User: The target is a TetR family transcriptional regulator from Flavobacteriaceae.

Target sequence: MITQSKFEKRLLILETATKLFVERGFHATPTSAITKEAGMSAGILFHYFKTKDDLIVQLYVDLKMEFTGSVLKDVDTLKAGISKLRLIWLNSWKWGLENPLKFDFLRQADNSIYSEKIKSHPDIVEKYAWFCNYIETYKQERFVKNTDTIFIMNMMFGMIVAMVNQLRCKPELKTDTLFLEQAWEMFYNSLKP

Starting minibinder: MELTLREQIRQLLKEKREYFEKQNTNFAKFSLKVVDRFEKRLNEAEEDDLEYLQWKITNAFAF

Computed backbone of the complex, before any changes:
Amino acid sequence: MITQSKFEKRLLILETATKLFVERGFHATPTSAITKEAGMSAGILFHYFKTKDDLIVQLYVDLKMEFTGSVLKDVDTLKAGISKLRLIWLNSWKWGLENPLKFDFLRQADNSIYSEKIKSHPDIVEKYAWFCNYIETYKQERFVKNTDTIFIMNMMFGMIVAMVNQLRCKPELKTDTLFLEQAWEMFYNSLKP
Amino acid sequence: MELTLREQIRQLLKEKREYFEKQNTNFAKFSLKVVDRFEKRLNEAEEDDLEYLQWKITNAFAF
Repeated sequence: MITQSKFEKRLLILETATKLFVERGFHATPTSAITKEAGMSAGILFHYFKTKDDLIVQLYVDLKMEFTGSVLKDVDTLKAGISKLRLIWLNSWKWGLENPLKFDFLRQADNSIYSEKIKSHPDIVEKYAWFCNYIETYKQERFVKNTDTIFIMNMMFGMIVAMVNQLRCKPELKTDTLFLEQAWEMFYNSLKP
Repeated sequence: MELTLREQIRQLLKEKREYFEKQNTNFAKFSLKVVDRFEKRLNEAEEDDLEYLQWKITNAFAF
């Protein structure tokens, strides 16, 4: 019998929950469906997450951490600010394309009754503040517009969502170098001073 | 001889602290505060939560 660590069980719960919440919606997905699909007892699930709301919020926190980690991967190995922004762009939509259930969960949760609880979570507040400070560095170095940083971040994310949706709709564009260059140019032209 | 998981996490946080201490940006200053918070969480963490904490730190500082 293979034994799983506490962390491995957490990951299985969260992966199962991600799939079911995206496929069925939050309202239509009781925790009993998650435990049945994951092959776990209700008691085990309750050990990790006290309520369905707690599960949803903690899943969001974990997936947001994963997303932001992927967004910034290898960015600091580059010297030029424009090259860094290009890698951020690439990493962001690649993650969304490679992780459609996780990406869809994050969007679903952002547009749900859970949005305010998520926004007030200490780890989310800290992550948001951390990325704001990252963007402020680019403004100081004159790689992006000197305008409201929160608005810049919202515009960046909106364009990433649009890119992911376009590539999911027309997968052949993923290897269309002309399209990919045009998309990058639209992204950076919207942000450049 | 070999580092425990707790010692591995402490070493990772030490490496991140040294990385940001060499920089003179608001991002680096904020990042040092994040390191401080993770060090506190490490001191308070139960042994069976260390894998999750390591995962969180790795994703937080993935750049």

All structures and outcomes here are computed predictions, with no binding measurements behind them. What does the binder mutation R37->W do?

Model: It is computed to be strongly unfavorable. In the parent, R37 on helix 2 lies against the target's E126 and forms a salt bridge with it. Tryptophan removes the positive charge and adds a bulky ring, either of which could be the cause. The mutant cannot be placed reliably on the target, so its contacts are unknown.

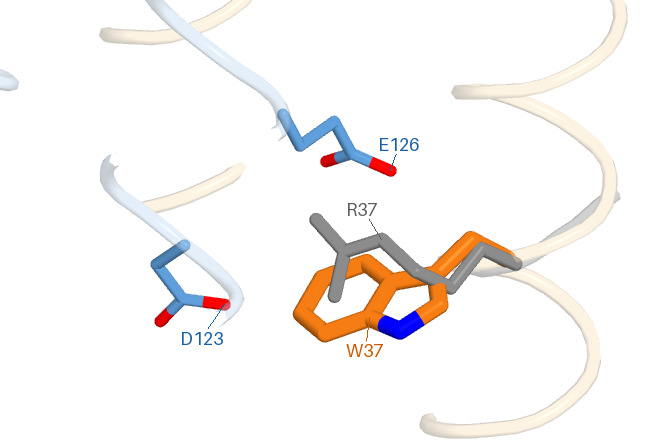
R37->W is overlaid on the parent's pose, with the old side chain gray, the new one orange, and target residues D123 and E126 blue. Here and below, any dashes link polar atoms that lie close in one sampled model; some don't hold up in repeat predictions, and the text doesn't count them.

User: What about F63->I, at the binder's C-terminus?

Model: This mutant scores level with the parent, which stays unchanged. F63 rests on the target's L72, D76 and W130, whereas isoleucine finds no lasting contact. The neighboring binder residue A62 picks up L72, which may offset the loss.

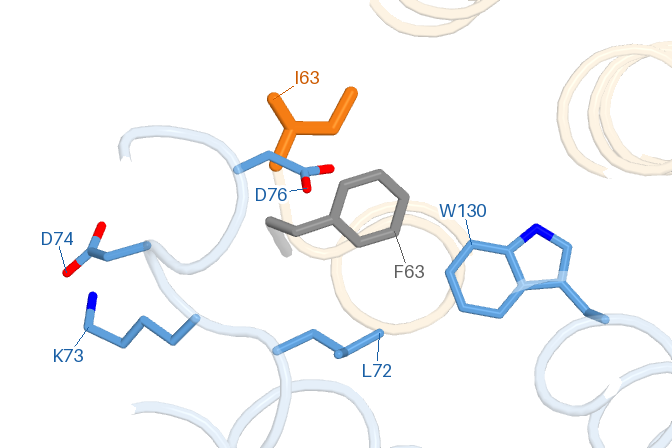
F63->I is shown with target residues L72, K73, D76 and W130.

User: How does V34->S on helix 2 fare?

Model: It is predicted to bind worse. Valine sits against the target's E126 and W130. Serine hydrogen-bonds to E126 but leaves W130, and the binder's F30 loses touch with E126. The new polar bond seems a poor trade for nonpolar contact with the tryptophan ring.

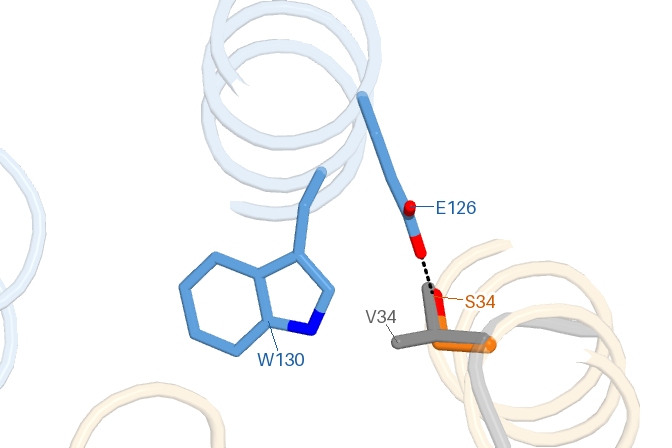
V34->S appears beside target residues E126 and W130.

User: And F30->H, one turn earlier?

Model: The mutant is inferior by the score. F30 spreads across the target's E126, A129, W130 and N133. Histidine keeps all but E126 and adds a hydrogen bond to the W130 backbone. Its smaller, more polar ring probably covers this patch less well.

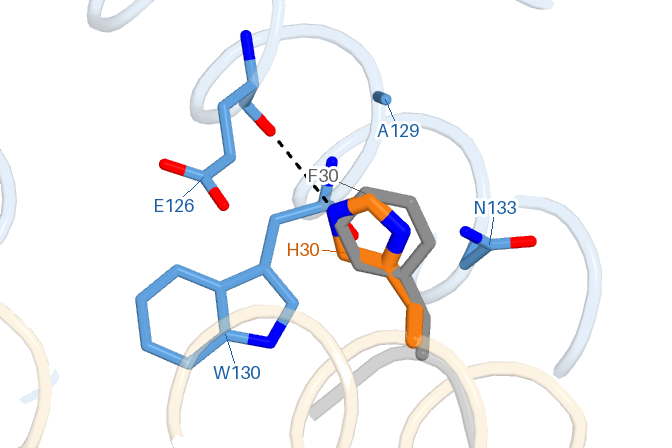
F30->H is drawn with target residues E126, A129, W130 and N133.

User: What happens with N59->L on helix 3?

Model: It is predicted to be harmless, though no gain, so N59 stays. Asparagine touches the target's M65, and leucine reaches both M65 and E66. Meanwhile the binder's W55 loses M65, so the changes may cancel.

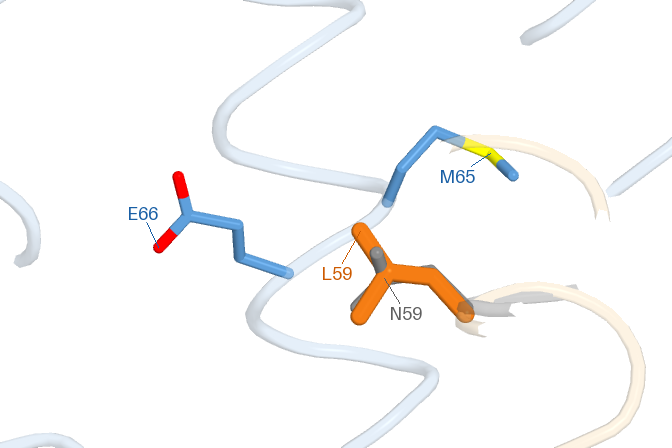
N59->L is shown near target residues M65 and E66.

User: What does A62->D do in the binder's tail?

Model: It scores far below the parent. Both alanine and aspartate lie against the target's G69, so the contacts do not explain the drop. One possibility is that a carboxylate held so close to the target helix sheds water without finding a compensating partner.

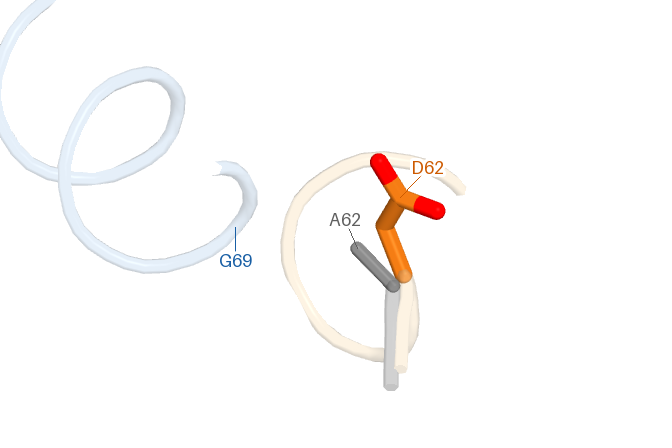
A62->D appears with target residue G69.

User: How about the charge reversal E51->R?

Model: This mutation is predicted to be harmful. E51, on helix 3, hydrogen-bonds to the target's S5 and leans on F7. Arginine retains F7 but loses the bond, which suggests that S5 is better served by an acceptor such as a carboxylate.

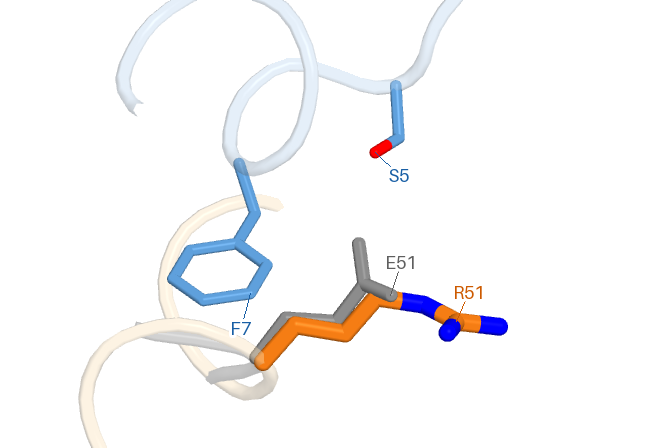
E51->R is drawn beside target residues S5 and F7.

User: What comes of W55->H?

Model: The mutant is predicted to bind much worse. From the middle of helix 3, tryptophan spans the target's F7, D62, M65 and E66. Histidine reaches only F7, and is likely too small and polar to bridge that surface.

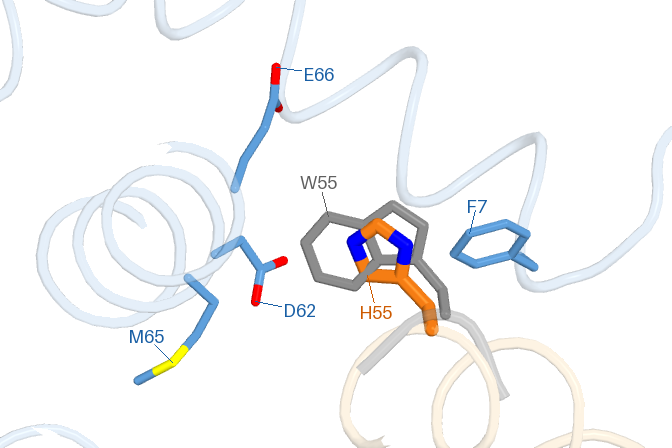
W55->H is shown with target residues F7, D62, M65 and E66.

User: And Y52->S on the same helix?

Model: By the score, it is far inferior. Tyrosine fits against the target's F7, R10 and D62 and hydrogen-bonds to R10 and D62. Serine keeps only F7, and the salt bridge from the binder's K56 to the target's D123 also disappears. Serine has a hydroxyl too, but apparently needs the ring's length to deliver it to those partners.

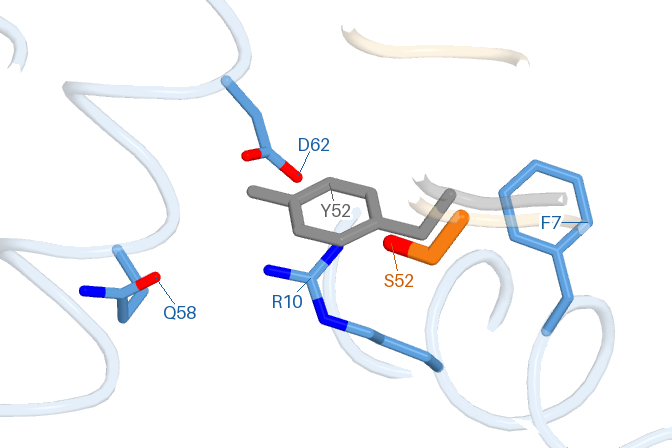
Y52->S appears among target residues F7, R10, Q58 and D62.

User: Back at binder position 30, what does F30->L do?

Model: It is computed to be strongly unfavorable. Leucine holds on to the target's A129 and N133 but gives up E126 and W130. Histidine keeps W130 and costs less, so an aromatic ring that reaches W130 seems to matter more than hydrophobicity alone.

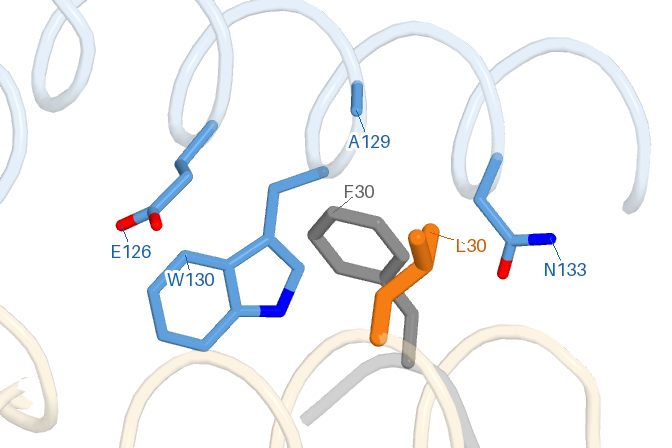
F30->L is drawn with target residues E126, A129, W130 and N133.

User: How does K56->M on helix 3 fare?

Model: It is predicted to bind better, and this mutant becomes the parent. Lysine forms a salt bridge with the target's D123, while methionine settles against M65 instead. Nonpolar contact may be worth more here than an ion pair, whose charges must shed water to meet.

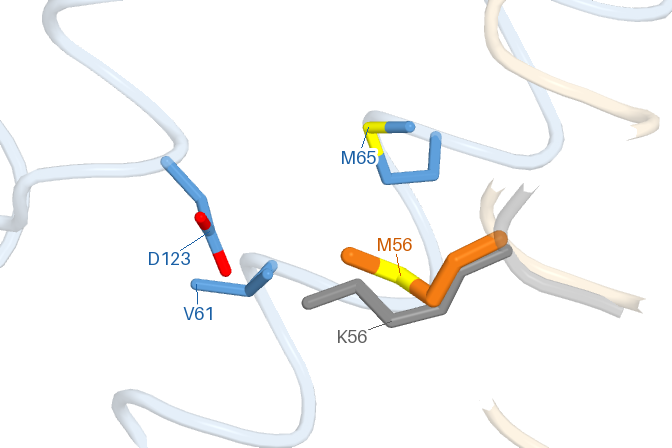
K56->M is shown with target residues V61, M65 and D123.

User: On that parent, what does M1->G do?

Model: It is computed to be neutral and is not kept. Neither residue makes a persistent contact with the target from the binder's N-terminus, which fits the lack of effect.

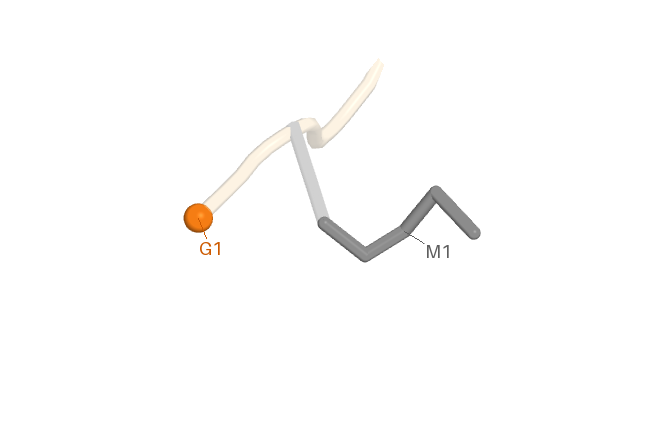
M1->G is shown with the parent overlaid on the mutant's pose and no target residue near enough to draw.

User: What about A60->L, at the end of helix 3?

Model: It scores about the same as the parent, so alanine stays. A60 only grazes the target's M65, K127 and W130, whereas leucine presses on M65 and W130. The binder's F61 also meets W130, and its N59 forms a backbone hydrogen bond with the target's G69, while its F30 loses E126. These added contacts bring no clear net benefit.

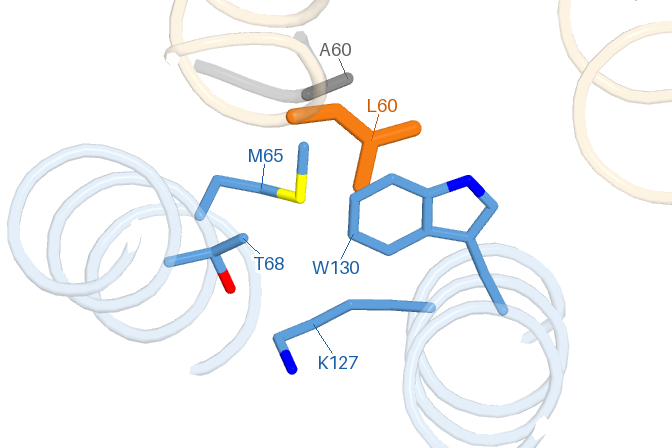
A60->L appears with target residues M65, T68, K127 and W130.

User: And F27->M on helix 2?

Model: The mutation is predicted to be harmless, but is not carried forward. Methionine keeps phenylalanine's contacts with the target's W130, N133 and Y134 and extends to T137. A flexible nonpolar chain seems able to stand in for the ring here.

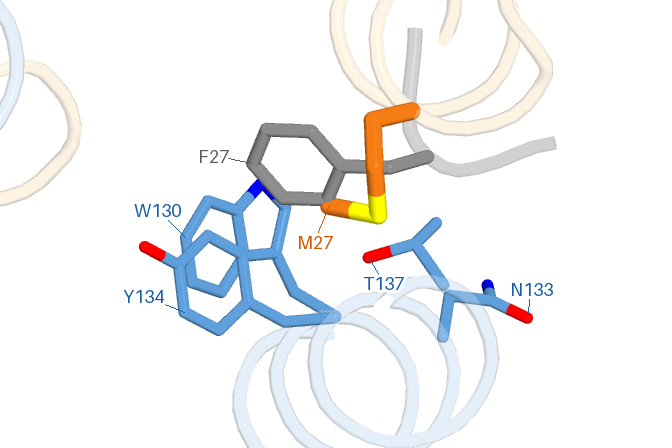
F27->M is drawn beside target residues W130, N133, Y134 and T137.

User: What happens with F30->Y?

Model: It is predicted to bind about as well as the parent, which keeps F30. Tyrosine retains the target's A129, W130 and N133 and loses E126. Histidine and leucine lose E126 too, so that contact is unlikely to explain their penalties. The pattern points to a six-membered aromatic ring against W130.

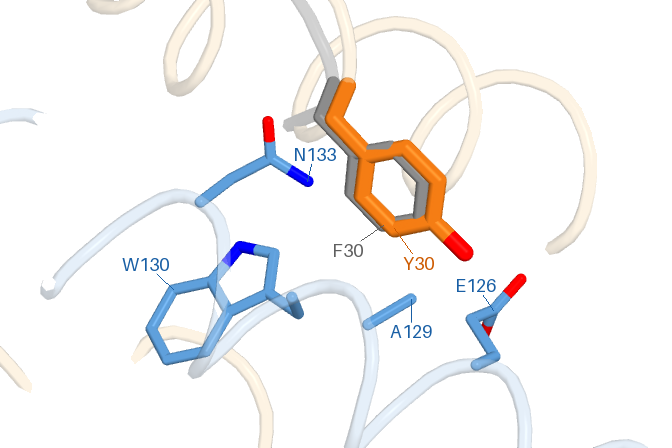
F30->Y is shown with target residues E126, A129, W130 and N133.

User: What does S31->P do next door?

Model: This mutant scores below the parent. Serine hydrogen-bonds to the target's W130, while proline merely touches it. The binder's F27 trades W130 and N133 for T137, and F30 loses E126, although the backbones of binder residues N26 and A60 gain hydrogen bonds to the target's N133 and K127, respectively. Proline lacks an amide hydrogen, so it may distort helix 2 as well as removing serine's bond.

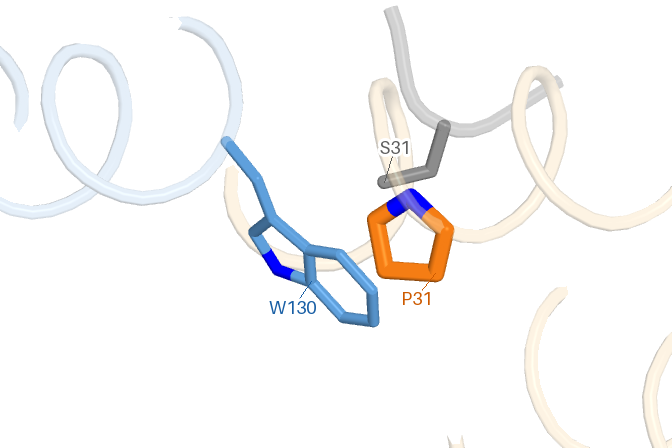
S31->P appears next to target residue W130.

User: How about A60->F?

Model: It is superior by the score and joins M56 in the parent. Where alanine hardly reaches the target, phenylalanine lies against E126, K127 and W130, with a backbone hydrogen bond to K127. The binder's F27 gains T137 and F61 gains W130, while F30 loses E126. Since leucine brings no gain here, the benefit plausibly comes from a flat ring reaching along E126 and K127, rather than from bulk alone.

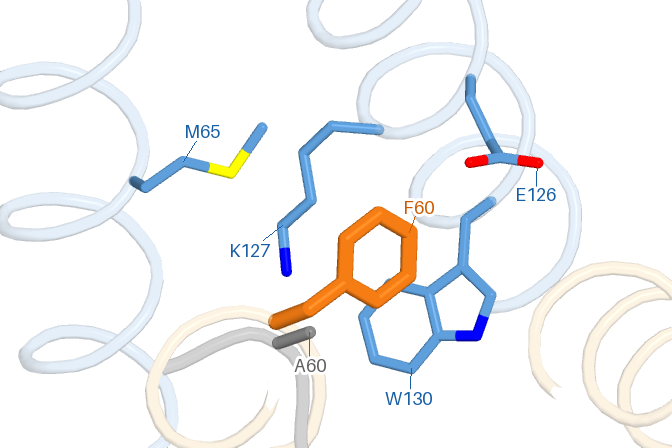
A60->F is drawn with target residues M65, E126, K127 and W130.

User: What comes of W55->F?

Model: It is computed to be neutral, so W55 stays. In this parent, tryptophan touches the target's F7, D62 and M65. Phenylalanine covers F7, D62 and E66, and the binder's M56 gains contact with D123. Unlike histidine, it still stretches from F7 to D62, which may be what this position requires.

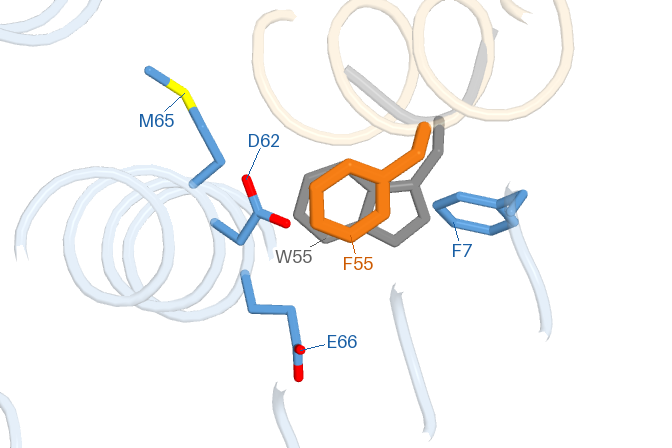
W55->F is shown beside target residues F7, D62, M65 and E66.

User: Which design is best overall?

Model: The one carrying K56->M and A60->F. It is predicted to bind better than the starting design, and its interface is modelled with confidence.

Its sequence is: MELTLREQIRQLLKEKREYFEKQNTNFAKFSLKVVDRFEKRLNEAEEDDLEYLQWMITNFFAF

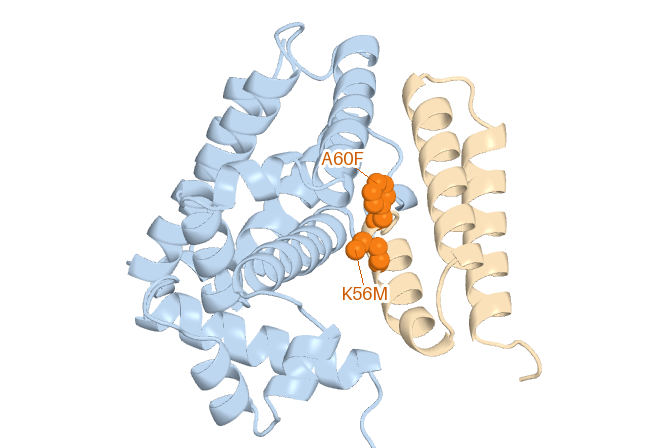
The whole final complex shows the target in pale blue and the binder in pale orange, with the side chains from K56->M and A60->F as orange spheres.

User: What does this target want from a binder?

Model: The predictions favor close, largely nonpolar coverage around the target's W130. On the binder, that means phenylalanine or tyrosine at 30, phenylalanine at 60, valine at 34 and phenylalanine or methionine at 27, with S31 supplying a hydrogen bond.

Along the target's F7, R10, D62 and M65, they favor the binder's Y52 for its ring and hydroxyl, tryptophan or phenylalanine at 55, and methionine over lysine at 56. They also favor keeping the binder's R37 paired with the target's E126, and its E51 with S5. Salt bridges from the binder's R41 to the target's D123, and from its D48 and D49 to K6, appear in the model, but no mutant tests them.

Binder positions 1, 59 and 63 tolerate the substitutions tried. The predictions argue against histidine at 30 or 55, leucine at 30, serine at 34 or 52, proline at 31, tryptophan at 37, arginine at 51 and aspartate at 62.